A nanobody against an M48 family metallopeptidase

Our target is an M48 family metallopeptidase from Eubacteriales, with this sequence: MKEAGAQYIKYLGELRPLEEVISVDAFSETEILKEVSKFYFKMSKQVTKERTEIYQKALGVTPRSIKIDKICNRWGSCNTKKEITYNYLIVTLPIELIDYVVVHELCHIYHMNHDRSFWRKVGSILPDYKKRMKML

The site is a largely hydrophobic surface built from helices, a strand and nearby loops. We approach it with this starting nanobody: EVQLVESGGRLVRTGGSLRLSCAASGSLSGIDSIGWFRQAPGKEREVVALILPVFDIIWHADFVKGRFTISRDNAKNTVYLQMNSLKPEDTAVYYCAAFDASTEVRYWGQGTQVTVSS

Predicted structure:
């Protein structure tokens, strides 16, 4: 008999069995929340580090720091000190959208405002950035 | 601040089906878990099924897998429990509950009685 209500976690735009991440039969409600959060923090740190390194080289910039945090209403930010923060849930997105966020935040090192120069810089790396924006 | 109202509990035959509803009102902002617990006479309350909204995760306890399905209607702020292949041991008061992990506060509904007859 097949199980109804199979449990999944979203990772890189795909659904993966939750059992690959945690043992759900051994955890209480609080432990499930904790272990899923730990998974997303760990994987978001790993994936954004990899993608940022690729694109910072392509753009010729170096961010001062990269951190992963719980943030609302956005996937990433860059402040005037060149410190980039990514949402811990960013790895729920397909890699193409993660790349857009990474490039977006790195371009803020050149242009803090979303003016024409900013978007020309984004487009120089991701010519299809408008398509990716619509998918977010 | 969250209010939960369950409905749908009733008497059903062994092998029957039943759908429970939990209407949530107030702000669900900050709620990390919402779902169903049950308590049979003389037993402790136990988790049946959960939704973790931030992660889009649905979880079911092993004793109900293949028989019960939790679901959510985001537009109506309502959580459901579809109960199939009911057994007498499923007889319990079923509670809707929401949990805010940051404050460690749990909100409970009033409960709805499910009775499965032989």
């Amino acid at each position: 008999m097949k199980e109804a209500g199979a449990q999944y976690i979203k990772y890189l735009g795909e659904l993966r069995p939750l059992e690959e991440v945690i043992s759900v039969d051994a955890f209480s409600e609080t432990e499930i929340l904790k272990e899923v959060s730990k998974f997303y923090f760990k994987m978001s740190k790993q994936v954004t580090k990899e993608r940022t390194e690729i694109y910072q080289k392509a753009l010729g910039v170096t961010p001062r720091s990269i951190k992963i945090d719980k943030i609302c209403n956005r996937w990433g930010s860059c402040n005037t000190k060149k410190e980039i923060t990514y949402n811990y849930l960013i790895v729920t997105l397909p890699i193409e959208l993660i790349d857009y966020v990474v490039v977006h935040e790195l371009c803020h090192i050149y242009h803090m405002n979303h003016d024409r120069s900013f978007w020309r810089k984004v487009g120089s790396i991701l010519p299809d950035y408008k398509k990716r924006m619509k998918m977010l | 601040e969250v209010q939960l109202v369950e409905s749908g509990g009733r008497l059903v035959r062994t092998g029957g089906s039943l759908r429970l509803s939990c209407a949530a009102s107030g702000s669900l902002s900050g709620i990390d878990s919402i779902g169903w617990f049950r308590q049979a006479p003389g037993k402790e309350r136990e988790v049946v099924a959960l939704i973790l909204p931030v992660f889009d995760i649905i979880w079911h306890a092993d004793f109900v897998k293949g028989r019960f399905t939790i679901s959510r209607d985001n537009a109506k702020n309502t959580v459901y429990l579809q109960m199939n292949s009911l057994k007498p041991e499923d007889t319990a008061v079923y509670y809707c509950a929401a949990f805010d992990a940051s404050t460690e506060v749990r909100y409970w509904g009033q409960g709805t009685q499910v009775t499965v007859s032989s």

Numbering runs sequentially along each chain, without an antibody scheme. On the target, a helix presents Glu29, Thr30, Ile32, Leu33, Val36, Ser37 and Tyr40. Around it lie Leu18, Phe27, Tyr88, Leu89 and the stretch from Glu3 to Ile9. Every structure and outcome here is computed, reflecting predicted interface quality without support from any experiment.

At the start, the binder's CDR2 loop lays Leu52, Phe55 and Ile57 across the hydrophobic surface. From CDR3, Phe99 rests against target Glu29 and Leu33, and Arg106 forms a salt bridge with that glutamate, which also accepts a hydrogen bond from Ser33 in CDR1. We compare each variant with the parent sequence, meaning the best design so far.

We begin with L50K and W59Q in CDR2, and predicted affinity decreases sharply. In the parent sequence, Leu50 lies against target Glu29 and Trp59 against target Gln7, but the variant cannot be placed with confidence. Losing nonpolar surface may outweigh any attraction between lysine and glutamate, although we cannot separate the two replacements.

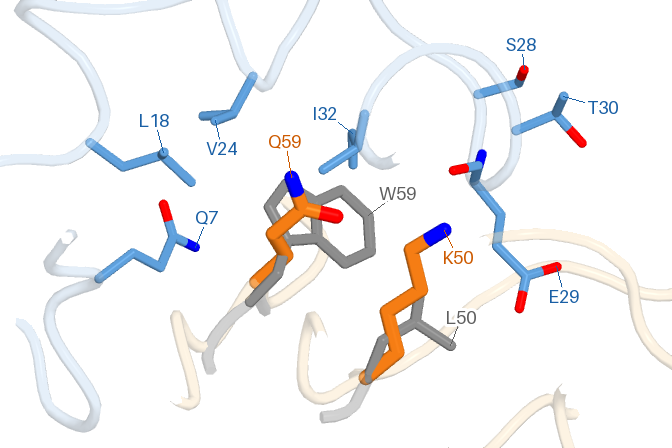
L50K and W59Q are overlaid on the parent pose near target Gln7 and Glu29, with old side chains gray, new ones orange and target residues blue. Throughout, dashed lines are the polar contacts of just the one model drawn; the discussion ignores those that don't recur across predictions.

With R106K alone, in CDR3, the nanobody is far less likely to bind, by the model. Arginine pairs with target Glu29, and although lysine keeps the charge, no reliable pose emerges. In this background, positive charge alone appears insufficient.

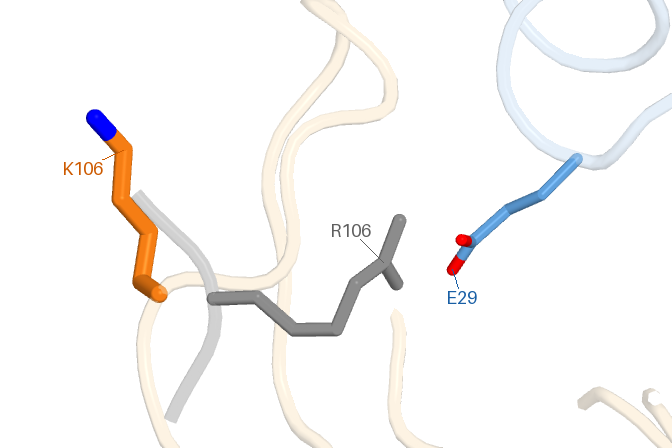
R106K is overlaid on the parent pose beside target Glu29.

Now take F55Y with I58L, both in CDR2. Predicted affinity increases. Like the phenylalanine, Tyr55 sits against target Val36, Tyr40, Tyr88 and Leu89, but it gives up Leu33 and Ser37 and gains a hydrogen bond to Tyr88. Binder position 58 only grazes the target with either side chain. The new hydroxyl is a plausible explanation, though this pair does not isolate it. Both replacements enter the parent sequence.

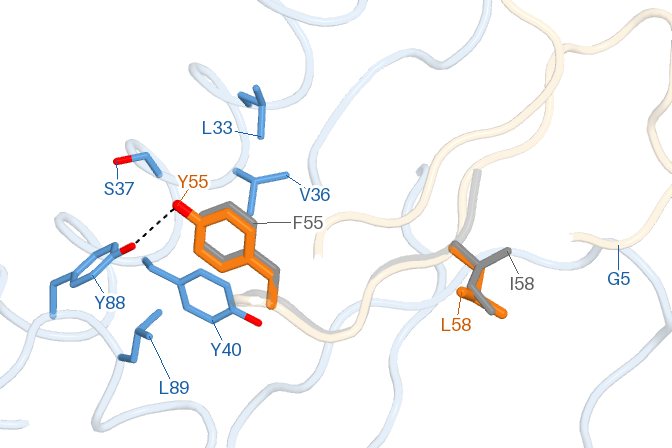
F55Y and I58L are shown with target Gly5, Val36, Tyr40, Tyr88 and Leu89.

Combining G30S in CDR1 with R106K brings a large decrease in predicted affinity. Binder Gly30 has no lasting contact with the target, whereas Arg106 holds the salt bridge to Glu29. The variant's placement is uncertain, as it is with R106K alone, so we learn little about the serine.

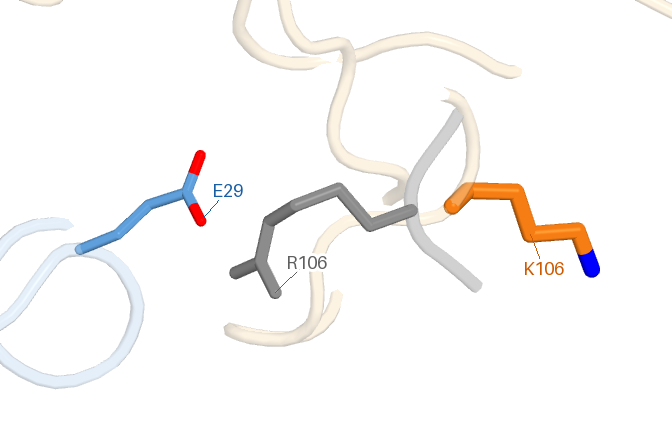
R106K from this variant is laid onto the parent pose at target Glu29.

Next come Y55F and the CDR3 replacement F99L, and the model makes binding much less likely. One removes the hydroxyl that bonds to target Tyr88, and the other removes the ring lying on target Glu29 and Leu33. Without a trustworthy pose, we cannot see how either new side chain would sit.

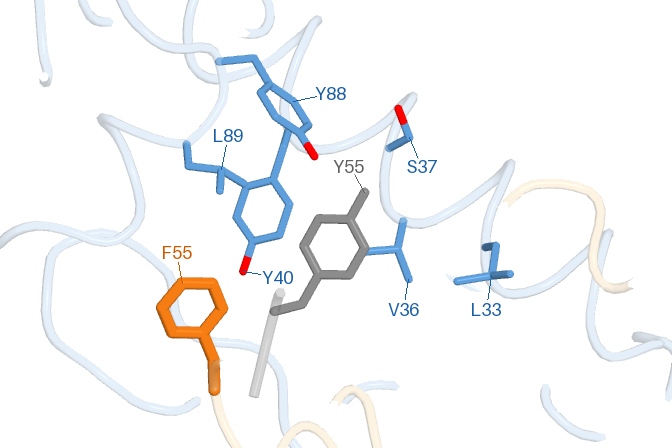
Y55F is overlaid on the parent pose among target Val36, Tyr40, Tyr88 and Leu89.

A101L, by itself in CDR3, strongly decreases predicted affinity. The alanine just brushes target Leu33, while the leucine presses against both Leu33 and Lys34. Extra hydrophobic contact would ordinarily look helpful, so the contacts do not explain this result.

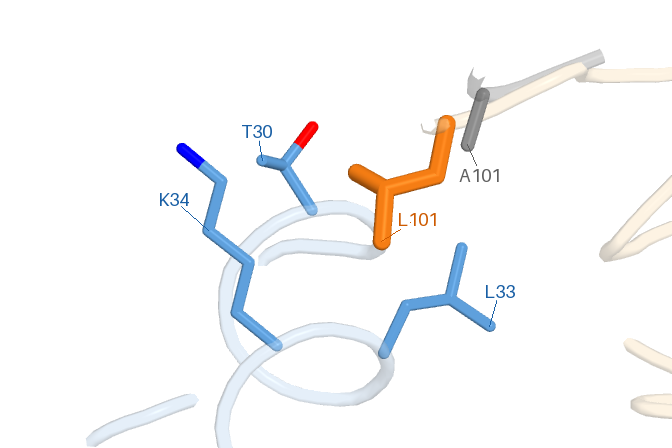
A101L appears beside target Thr30, Leu33 and Lys34.

Further along CDR3 we have V105R, and predicted affinity increases. Neither valine nor arginine makes a persistent contact with the target. A charged side chain may suit this position better than a hydrophobic one, but the interface offers no direct explanation. Arg105 is carried forward.

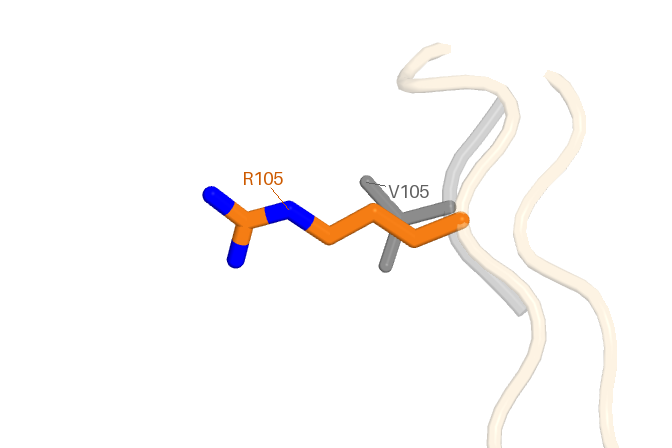
V105R is shown with no target residue near enough to draw.

With V54P in CDR2 and F99L, predicted affinity falls steeply. Binder Val54 lightly touches target Tyr88 and Leu89, whereas the proline meets Leu33. Phe99, which in this parent spans target Glu29, Thr30 and Leu33, gives way to a leucine that reaches only Glu29. The pose shifts, and backbone hydrogen bonds from the binder's framework to target Ala4 and Gln7 disappear. A stiffer loop, the missing ring or both could be responsible.

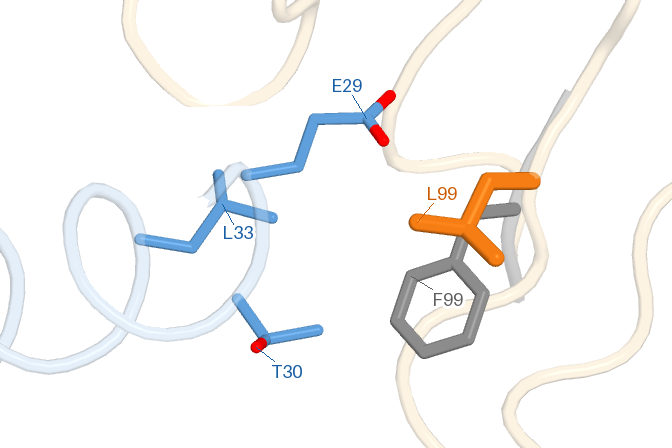
F99L is shown against target Glu29, Thr30 and Leu33.

What about Y55F on its own? The variant is less likely to bind, by the model. Phenylalanine regains target Leu33 and Ser37 but loses the hydrogen bond to Tyr88, and binder Ser33 no longer nestles against target Glu29. This comparison isolates the hydroxyl and suggests that its polar bond is worth more than the phenylalanine's wider contact.

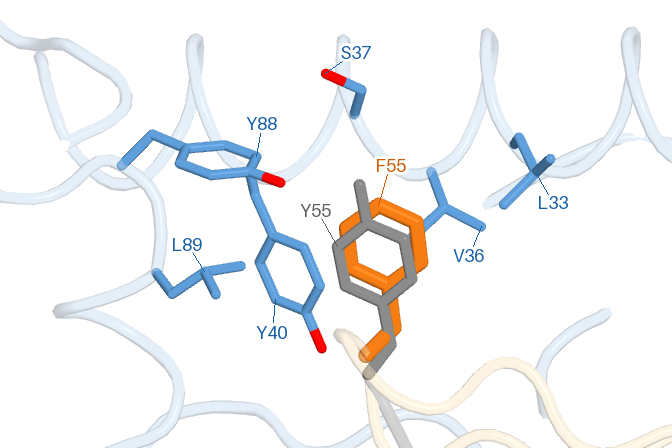
Y55F is shown among target Leu33, Ser37, Tyr40 and Tyr88.

Moving to CDR1, D32I decreases predicted affinity by a wide margin. The aspartate rests on target Leu33, and isoleucine extends that contact to Glu29 and Thr30. But the binder shifts, so that its Ile57 leaves target Leu18 and Val36 and its Trp59 leaves Ile32. The local gain seems to come at the expense of CDR2's hydrophobic fit.

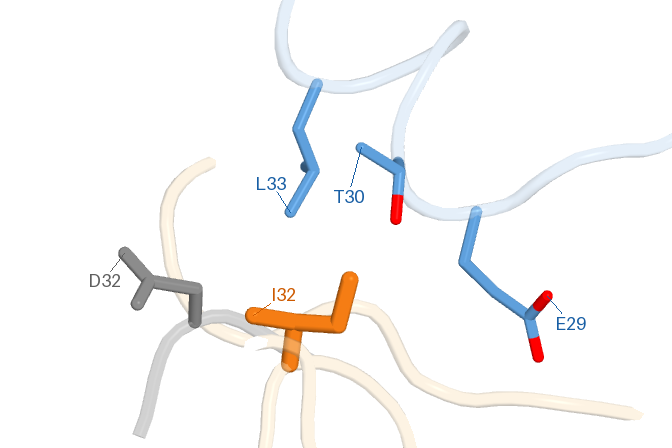
D32I appears with target Glu29, Thr30 and Leu33.

A variant carrying S33G, Y55G, L58E and F99T is far less likely to bind in the prediction. Gly33 loses the serine's hydrogen bond to target Glu29, and Gly55 keeps none of the tyrosine's contacts. In a shifted pose, Thr99 hydrogen bonds to target Glu29 and Glu58 pairs with target Lys2, while Ile57 comes away from Leu18 and Val36. The new polar contacts apparently cannot repay the lost packing.

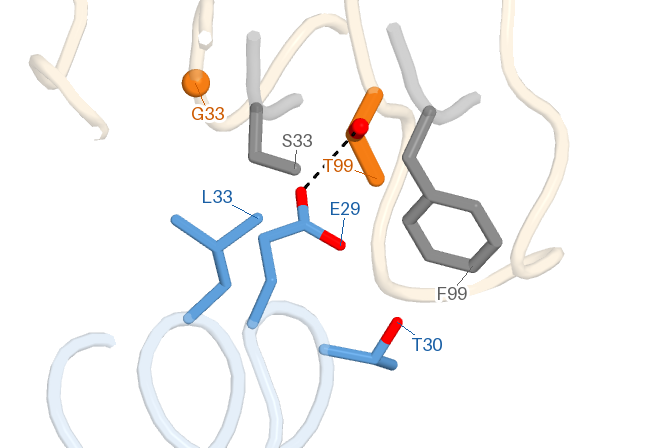
F99T and S33G are shown near target Glu29, Thr30 and Leu33.

S33A, L52P, Y55D and W59Q together produce a large drop in predicted affinity. In the parent, Ser33 bonds to target Glu29, Leu52 covers Leu33, Tyr55 occupies the patch around Tyr40, and Trp59 lies on Leu18 and Ile32. The model finds no dependable pose for the variant. Aspartate and glutamine are probably poor substitutes for rings on such nonpolar surfaces, though no single replacement can be blamed.

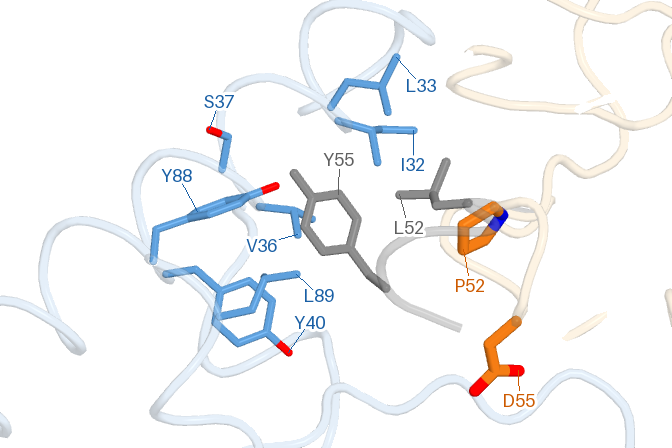
Y55D and L52P are overlaid on the parent pose near target Leu33, Val36, Tyr40 and Tyr88.

For I57P with F99Y, modelled affinity decreases greatly. Binder Ile57 normally fits against target Ile9, Leu18 and Val36, and Phe99 against Glu29, Thr30 and Leu33. Proline shortens the side chain and constrains the backbone, while tyrosine adds a hydroxyl that needs room. Either might interfere, but the pose is too uncertain to say.

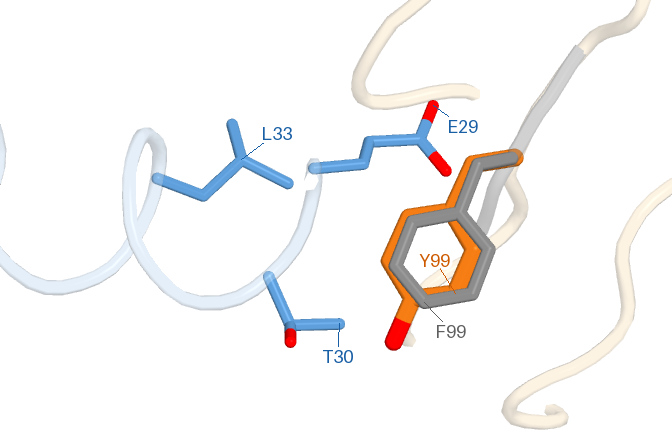
F99Y is laid onto the parent pose beside target Glu29, Thr30 and Leu33.

Pairing L52Y with F99R leaves the nanobody much less likely to bind, by the model. Both original side chains touch target Leu33. The variant adopts a different pose, with Tyr52 against target Met1 and Arg99 lacking a steady partner. This suggests that the surface around Leu33 prefers nonpolar neighbours.

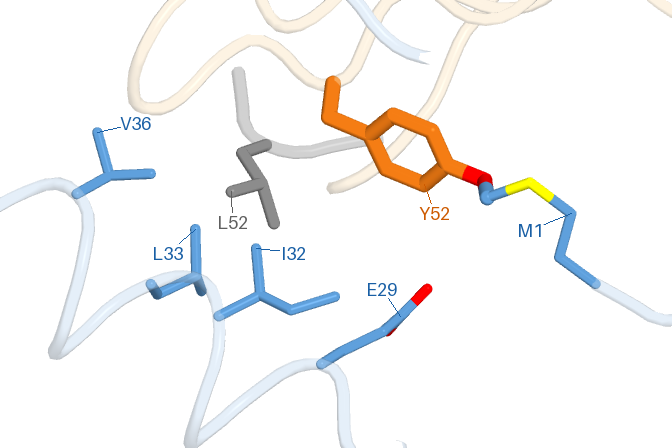
L52Y is shown with target Met1, Ile32 and Leu33.

With L58R in CDR2, predicted affinity decreases. The leucine only skims target Gln7 and Leu18, but arginine brings a positive charge close to target Lys2. Despite some new packing elsewhere, binder His60 loses its hydrogen bonds to target Gly5 and Gln7, and Ile57 loses Val36. Repulsion may be unsettling this edge of the interface.

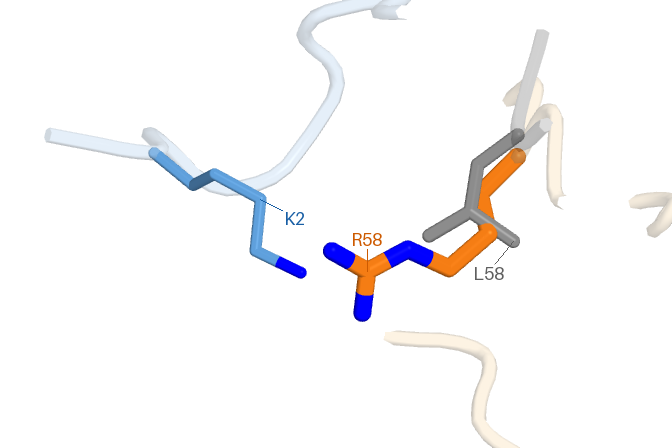
L58R appears beside target Lys2.

Now consider L28I, L52F, A101L and R106K together. Predicted affinity increases. Position 28, in CDR1, makes no regular contact before or after. Phe52 keeps the leucine's contact with target Leu33 and adds Ile32, Leu101 reaches target Thr30 and Leu33 where alanine has no steady hold, and Lys106 preserves the salt bridge to Glu29. Recall that A101L and R106K each do badly alone in earlier parents. Perhaps the larger ring at 52 helps seat them, but nothing isolates that effect. All four replacements join the parent sequence.

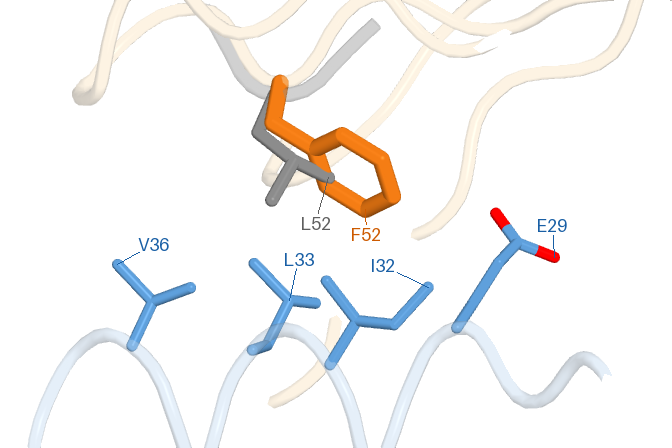
L52F is shown against target Glu29, Ile32, Leu33 and Val36.

W59L with F99N sends predicted affinity sharply down. Binder Trp59 now lies against target Gln7 and Phe27, and leucine retains only Gln7. Asn99 scarcely reaches target Glu29 and loses the phenylalanine's contact with Leu33. The likely cost is the surface that the two aromatic side chains cover.

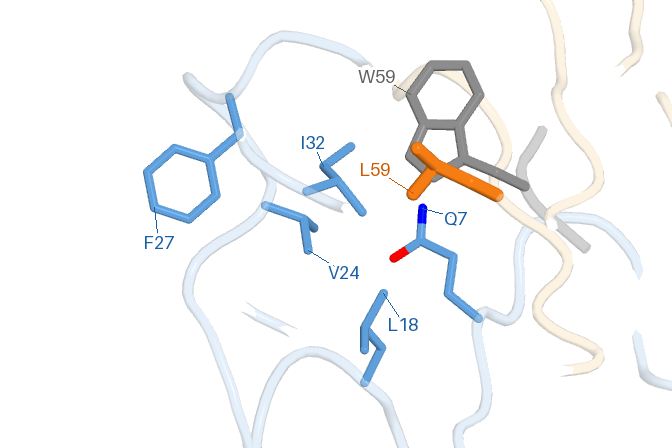
W59L appears with target Gln7, Leu18, Phe27 and Ile32.

With S33T, Y55F, I57P and K106G, binding is far less likely, by the model. Both the hydrogen bond and the salt bridge to target Glu29 vanish, and the nanobody settles in another pose. Phe55 leaves the patch around target Tyr40 for Trp75, while Pro57 trades Ile9, Leu18 and Val36 for a faint touch on Leu136. Too many anchors seem to go at once.

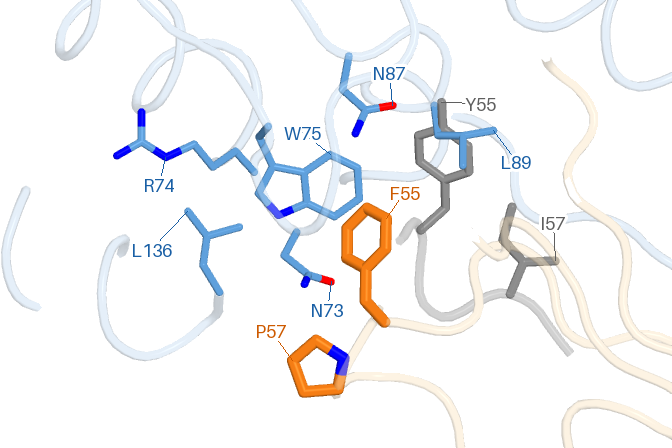
Y55F and I57P are shown near target Trp75, Leu89 and Leu136, with the parent binder laid onto the new pose.

The best design overall carries L28I, L52F, F55Y, I58L, A101L, V105R and R106K. Its predicted affinity is far above that of the starting nanobody, and its interface is modelled with confidence. Here is its sequence: EVQLVESGGRLVRTGGSLRLSCAASGSISGIDSIGWFRQAPGKEREVVALIFPVYDILWHADFVKGRFTISRDNAKNTVYLQMNSLKPEDTAVYYCAAFDLSTERKYWGQGTQVTVSS

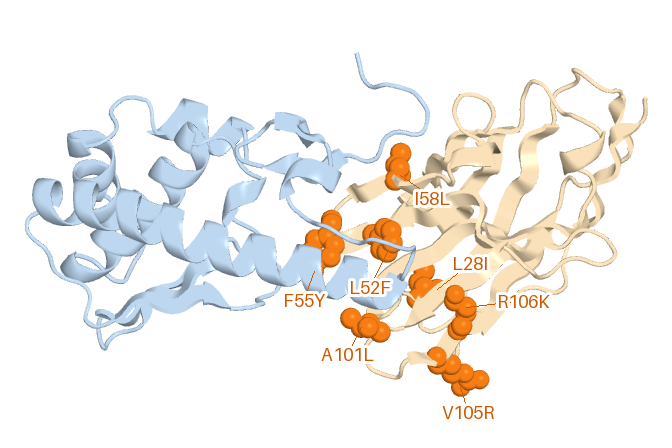
The whole final complex shows the target in pale blue, the binder in pale orange and the side chains that differ from the start as orange spheres.

So what does this target want? The predictions favor aromatic and hydrophobic cover over its helix and the adjoining surface. In CDR2, that means phenylalanine at 52 on target Ile32 and Leu33, isoleucine at 57 against Ile9, Leu18 and Val36, and tryptophan at 59 by Gln7 and Phe27. The clearest preference is for tyrosine at 55, which fills the patch around target Tyr40 and hydrogen bonds to Tyr88. In CDR3 they favor keeping Phe99 over target Glu29 and Leu33, although it is only ever replaced alongside other residues. Glu29 also appears to want polar partners, namely serine at binder position 33 and a positive side chain at 106.

The predictions disfavor isoleucine at binder position 32, a positive charge at 58 near target Lys2, and combinations that put proline into CDR2 or strip away the aromatic rings. They favor Arg105 without any steady contact to explain it, and they favor Lys106 and Leu101 only in the combination that includes Phe52 and Ile28, so those replacements are best kept together.